# A minibinder against the ribonuclease P protein component

The starting design was a 94-residue minibinder that laid its first strand alongside a strand of the target, the ribonuclease P protein component from Acididesulfobacter, with a helix resting beside them. All the structures and binding outcomes I'll describe came from computation, and none was measured.

Target sequence: MSLEHNYKFGKNYHLKNKKEIDKIFKEGKKKIINNIIIFFNHSENFKYAVGFKKHKFKASEKNYIKRKIKEYLRLNKFSLKNFNCVIVVLKYPCCSFQSFYNDLNFLFSSKHDIIS

Starting design: MEPSRMIIEIEKLPDGIYEVTAFIVANSLKELIELLKKGVEQMKNLIEIVGSQKGSEEESVKEDENLKLKALQKGLENFKELLEFLIEEFKKLQ

Predicted complex (target, then binder):
Amino acid sequence: MSLEHNYKFGKNYHLKNKKEIDKIFKEGKKKIINNIIIFFNHSENFKYAVGFKKHKFKASEKNYIKRKIKEYLRLNKFSLKNFNCVIVVLKYPCCSFQSFYNDLNFLFSSKHDIIS
Amino acid sequence: MEPSRMIIEIEKLPDGIYEVTAFIVANSLKELIELLKKGVEQMKNLIEIVGSQKGSEEESVKEDENLKLKALQKGLENFKELLEFLIEEFKKLQ
Repeated sequence: MSLEHNYKFGKNYHLKNKKEIDKIFKEGKKKIINNIIIFFNHSENFKYAVGFKKHKFKASEKNYIKRKIKEYLRLNKFSLKNFNCVIVVLKYPCCSFQSFYNDLNFLFSSKHDIIS
Repeated sequence: MEPSRMIIEIEKLPDGIYEVTAFIVANSLKELIELLKKGVEQMKNLIEIVGSQKGSEEESVKEDENLKLKALQKGLENFKELLEFLIEEFKKLQ
């Protein structure tokens, strides 16, 4: 059996609709650890957006963090089902992105299902 | 030994009630107090984010959504105050 998975994680996973993003902020389940807040809502297909706390990041830092989050999501693509989310980063991970990835793991895995 | 951490979850239940849950693993009283202090800051940031999501929609729909948003904000403020209370109580044990 060939297990050639499509590892592309392109624009079709990006949540763009402002009304949909606003709905997630207002109604979505919220999970927080350290400097990351993720807002989750039910959806047939996985989509995500990344947000940042005002006045805490340079443009280059935002771009770097977005790339790291995309890398994390790509590697976990097949466990991302039936929800969309907004990932808000409050502070630049100054020492290690391994800790940042560990925080993402805690937020995307829960004792309760993210969305039922 | 598990790493010390605090995870906060906020969920709107089907009946419209909000459930706020904190899961904490702390390996000492000092770490517990530090995690609770971080929780206060996390709640402040969440309250700010929730408060900044006011949109311009029709008044009738906006009024109902504003009432629900105010209830959420009050609940988040109450939870933050609970964390502040716990910090002060645990400091007494140091």

The binder's I8 and I10 made backbone hydrogen bonds with the target's I32 and K30. From helix 1, L46 and I49 covered a greasy patch around the target's F25, I37 and F39. Every substitution was in the binder, and each variant was built on and compared with the working design, the best so far.

## Strand 1, the helices and the loop

We began with I7K, E11D and E65Q. I7 had rested on the target's I33 and F106, E11 had touched its K29, and E65 had formed a salt bridge with its K26. Adding these was predicted to make binding much weaker. No reliable binding arrangement emerged. A charge in a greasy contact was a plausible cause, but so was the lost salt bridge.

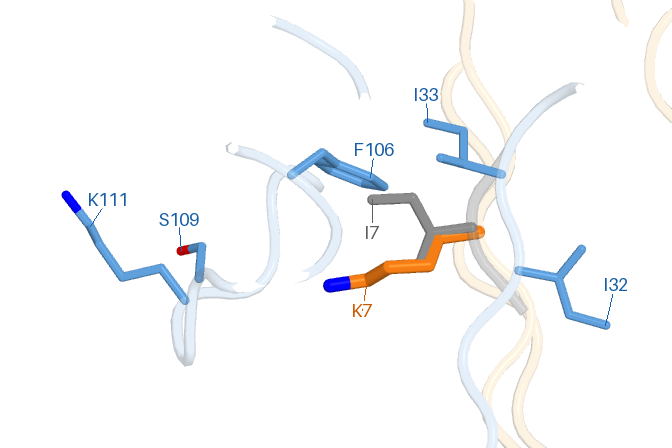
I7K near target I33 and F106, with the old side chain gray, the new one orange and target residues blue. These views use one predicted model apiece and draw its polar contacts as dashes; only those that persist from model to model count as bonds in the text.

Next came N45D and Q73R. N45 had touched the target's L90 and hydrogen-bonded to its K53, while Q73 had no regular partner. In our computational screen, the pair was predicted to strengthen binding, and this became the working design. D45 now made a salt bridge with that lysine, and the binder's K38 gained a hydrogen bond to target N34. R73 stayed clear of the target, so the new charge pair seemed the likelier reason.

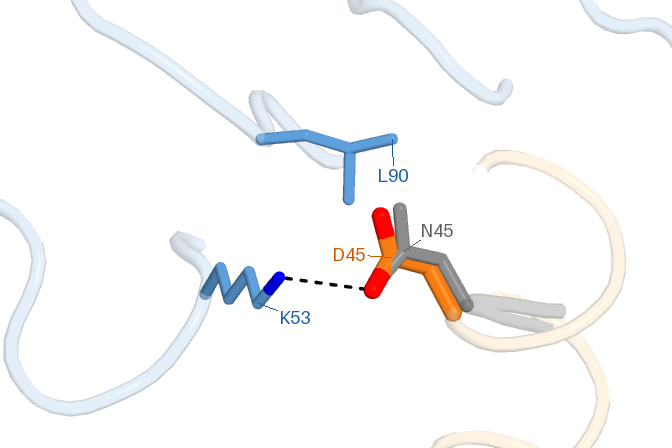
N45D with target K53 and L90.

Y18D and Q53V changed a tyrosine that grazed target K26 and a loop glutamine that lay against target F25. If I had to sum up the prediction, it'd be much worse. The model could not place the binder with confidence. Aspartate may have unsettled strand 2, or branched valine may have suited the loop poorly.

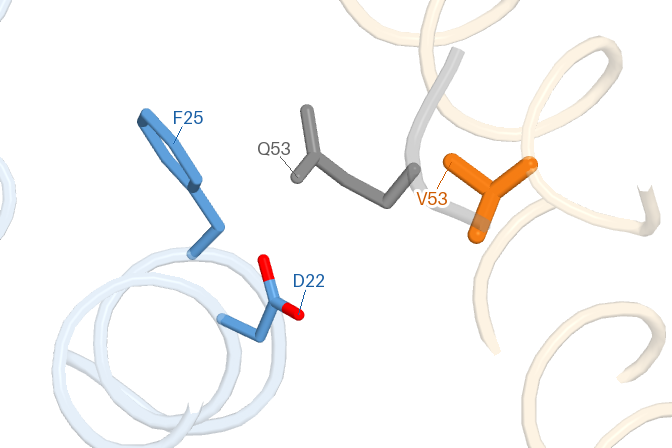
Q53V, laid onto the earlier design's pose, with target D22 and F25.

Another variant changed that same glutamine, pairing Q53L with Q42A. Q42 had leaned on target I32 and hydrogen-bonded to the backbone of target N34. The predicted outcome was essentially no change in affinity, so the working design stayed. L53 reached target F25 and K26, and the binder's K54 gained a backbone hydrogen bond to K26, but A42 only brushed its neighbors. Gains and losses may have cancelled.

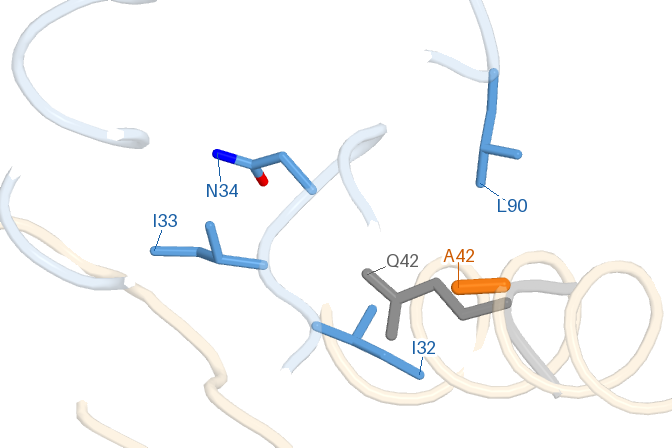
Q42A with target I32, I33, N34 and L90.

Then came I8K, F23D and L72K. I8 had sat against target I32, F23 against target H112, and L72 just within reach of target K26 and K30. These substitutions were expected to make binding far weaker. No convincing complex formed. Three hydrophobic side chains had become charged, which could have harmed the binder's fold as much as its interface.

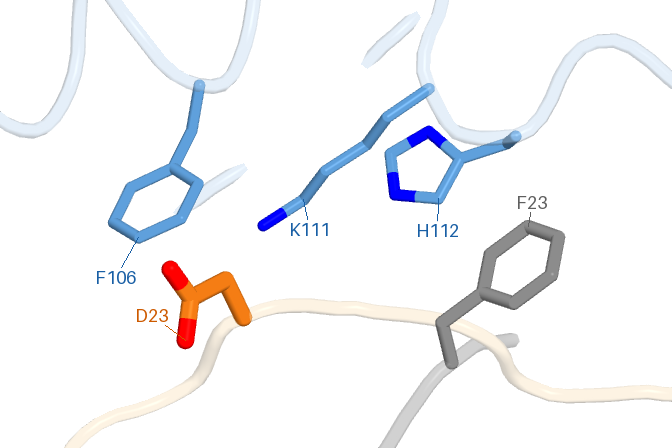
F23D, laid onto the earlier design's pose, with target F106, K111 and H112.

## The F106 patch and the paired strands

With R5Q, Y18F and L46M, the old residues had touched the target's I33 and F106, its K26 (lightly), and its K30 and F39, respectively. Our screen predicted sharply weakened binding. Yet Q5 kept its partners and M46 added target I32 and I37, while F18 lost only a faint contact. The contacts did not explain the drop.

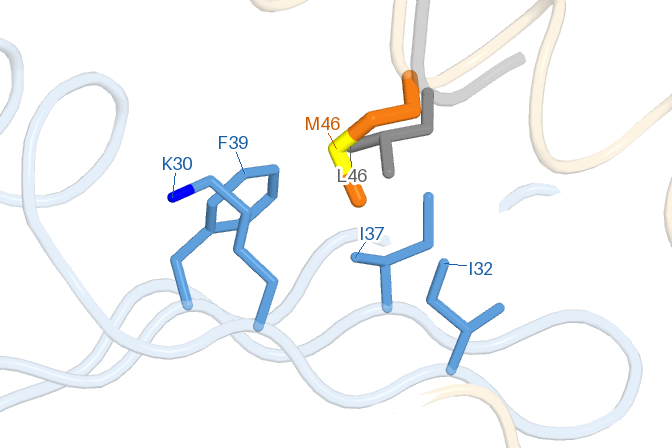
L46M with target K30, I32, I37 and F39.

R5K, Y18F and E65A revisited the arginine beside target I33 and F106, the tyrosine near target K26, and the glutamate bridging to that lysine. In short, the prediction was far worse. K5 only skimmed F106, the salt bridge vanished, and the binder's E9 and F23 let go of target H112. Y18F was shared with the previous variant, which made it a suspect, though it was never tested alone.

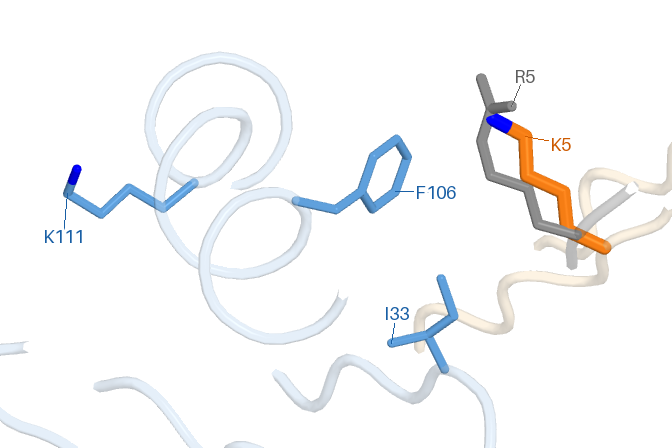
R5K with target I33, F106 and K111.

I7V and E9I both lay on strand 1. I7 had touched target I33, F106 and H112, while E9 had salt bridges to target K29 and K31 and a hydrogen bond to H112. Predicted affinity came out about the same, and neither was kept. V7 still met I33 and F106, and I9 lay along both lysines. Perhaps contact with their carbon chains, plus isoleucine's preference for strands, offset the lost charge pairs.

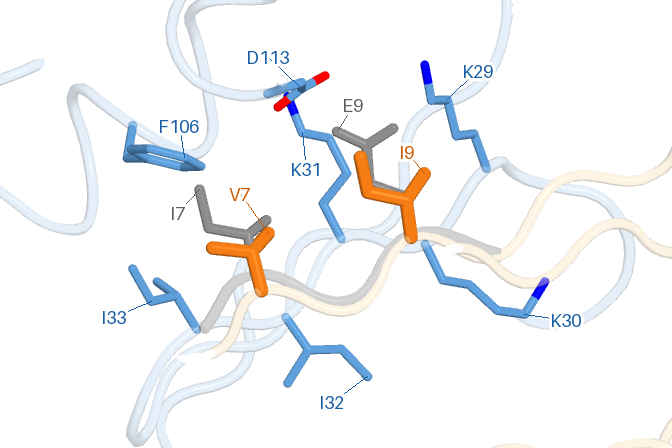
E9I and I7V with target K29, K31, I33 and F106.

Q42V and L72W replaced the glutamine bonded to target N34 and the leucine on the fringe of target K26 and K30. Making these changes was expected to weaken binding greatly. V42 touched target I32, I37 and L90, and W72 met K30, but hydrogen bonds to target N34 and H112 disappeared. Since alanine at 42 had been tolerated without its hydrogen bond, I suspected valine's branching within a helix or tryptophan's bulk.

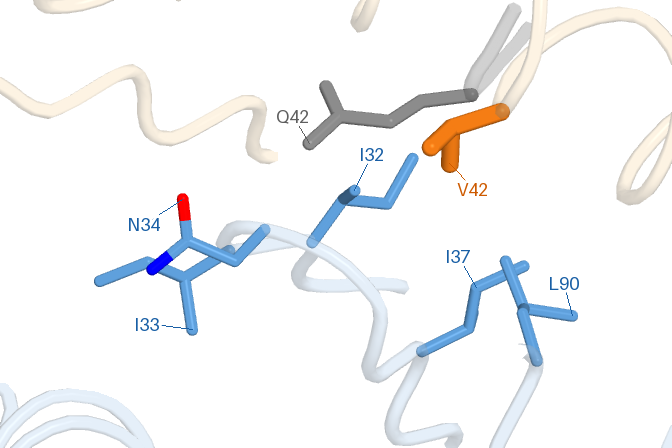
Q42V with target I32, N34, I37 and L90.

E9P and E65Q changed the glutamates paired with the target's K29 and K31 and with its K26. The computed result was much weaker binding. There was no dependable pose. Isoleucine had been tolerated at 9, so proline's distortion of the strand seemed a better explanation than lost charge there, although E65Q may have contributed.

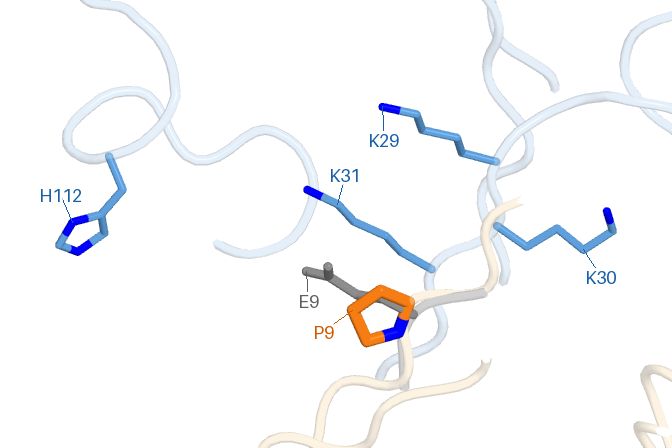
E9P with target K29, K30, K31 and H112.

## Helix 1 and the surface around F25 and K26

F23K, K37E and Q42A took on the phenylalanine against target H112, a lysine with no steady partner, and the glutamine at target I32 and N34. In a word, the prediction was worse. A42 still touched I32 and the binder's I49 reached target V88, but neither K23 nor E37 engaged the target, and the binder's E9 lost H112. Losing the aromatic ring may have loosened that edge.

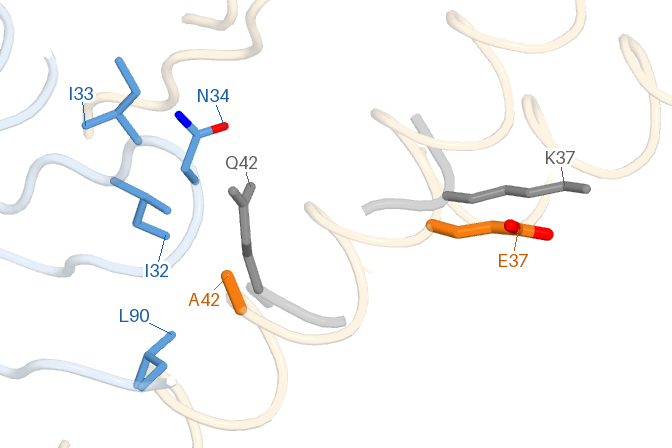
Q42A and K37E with target I32, N34 and L90.

Now consider K38Q, V50I and Q53L. K38 had hydrogen-bonded to target N34, V50 had no lasting target contact, and Q53 had rested on target F25. The predicted outcome was a gain of affinity, and all three entered the working design. Q38 gave up the hydrogen bond, but I50 brushed target F25 and K30, L53 covered F25 and K26, and the binder's K54 again bonded to K26 through the backbone. Better hydrophobic cover around F25 probably helped, this time with Q42 intact, though no single substitution could take the credit.

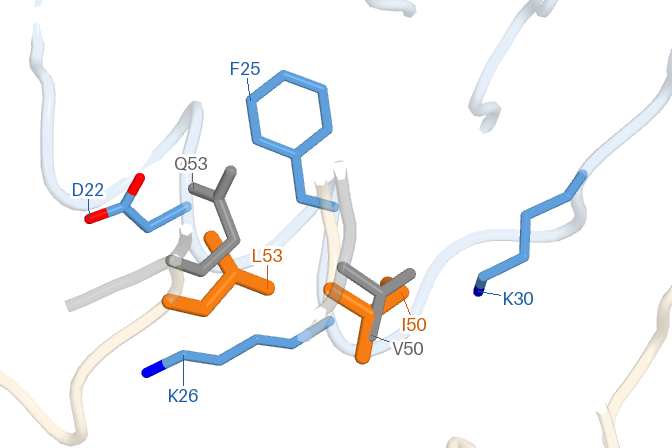
Q53L and V50I with target D22, F25, K26 and K30.

E11L and E65M replaced the glutamate touching target K29 and the one salt-bridged to target K26. Adding them was expected to make binding weaker. Both new side chains still touched their lysines, but the salt bridge was gone. This basic surface apparently preferred acidic partners here.

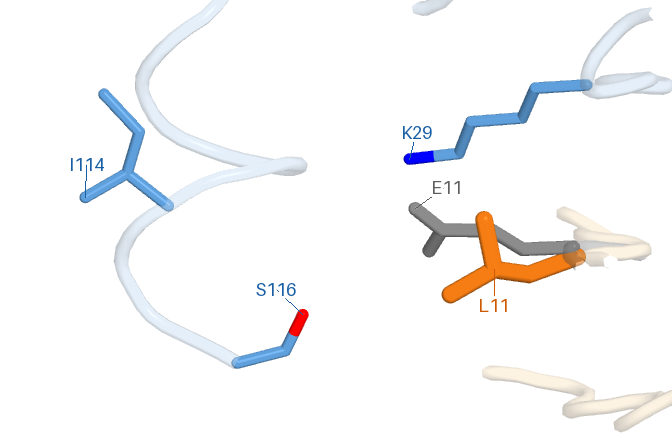
E11L with target K29, I114 and S116.

## Around I32 and I33

R5Y and G75K changed an arginine that now touched just target F106 and a helix 2 glycine without a target partner. Our screen predicted strengthened binding, and both were carried forward. Y5 lay against target I33 as well as F106, a natural setting for an aromatic ring. K75 made no steady contact, but replacing glycine could have stabilized the helix.

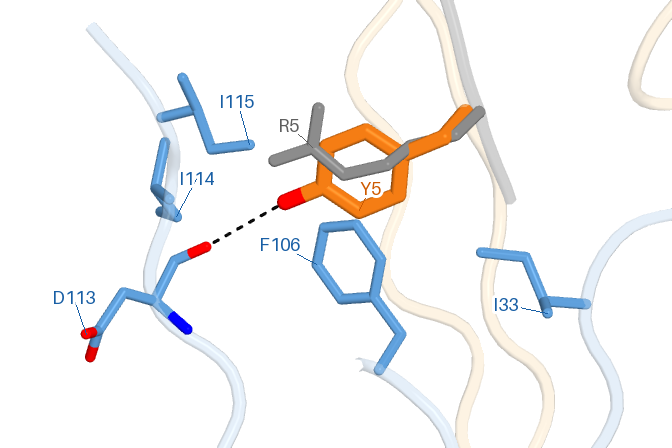
R5Y with target I33, F106 and I115.

I8F and M43D altered two neighbors of target I32, with I8 pairing against it and M43 just grazing it. Summed up, the prediction was much worse. The binder found no trustworthy placement. The ring may have crowded the strand junction, or aspartate may have disrupted hydrophobic packing.

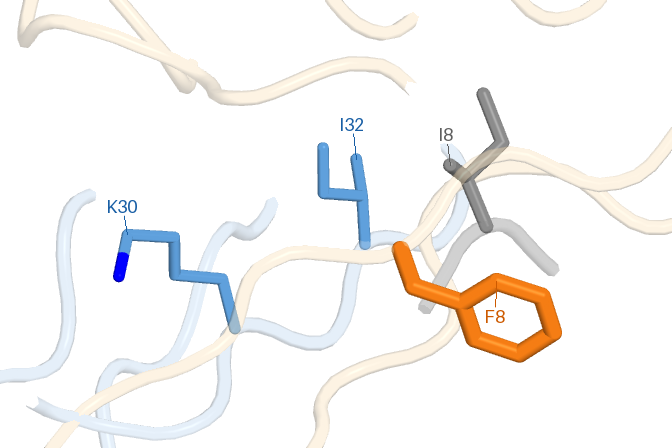
I8F, laid onto the earlier design's pose, with target K30 and I32.

I8F also appeared with Q42E and L46V. Here I8 and Q42 had flanked target I32, and L46 had touched target K30 and F39. The predicted outcome was a large loss of affinity. Again no confident complex emerged. The repeat cast suspicion on I8F, though a new charge at 42 or a shorter side chain at 46 could also have been responsible.

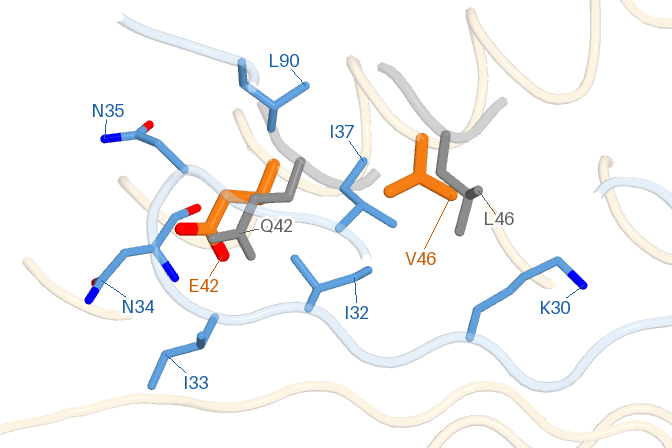
Q42E and L46V with target K30, I32, N34 and I37.

## What this target wants

The best design carried R5Y, K38Q, N45D, V50I, Q53L, Q73R and G75K. It was predicted to bind far better than the start, with a confidently modelled interface.

Final design: MEPSYMIIEIEKLPDGIYEVTAFIVANSLKELIELLKQGVEQMKDLIEIIGSLKGSEEESVKEDENLKLKALRKKLENFKELLEFLIEEFKKLQ

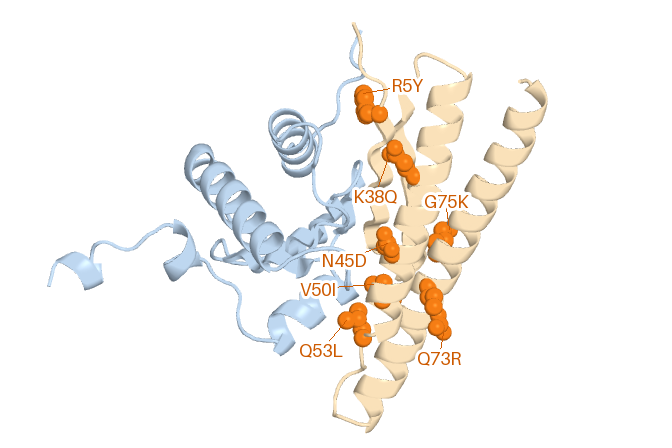
The whole final complex, with the target pale blue, the binder pale orange and side chains that differ from the start as orange spheres.

The predictions favored an intact strand pairing, with the binder's I8 and I10 against target I32 and K30. They favored hydrophobic cover on either side: Y5 and isoleucine or valine at 7 over target I33 and F106, and L46, I49 and L53 over the patch at target F25 and F39. Around that core, they favored acidic D45 and E65 facing target K53 and K26, Q42 beside target N34, and F23 against target H112. Position 9 accepted glutamate or isoleucine.

The things to avoid were proline in the pairing strand, charges in place of hydrophobic residues, and replacement of I8, Y18 or E65. Because substitutions always came in groups, each of these preferences remained an inference.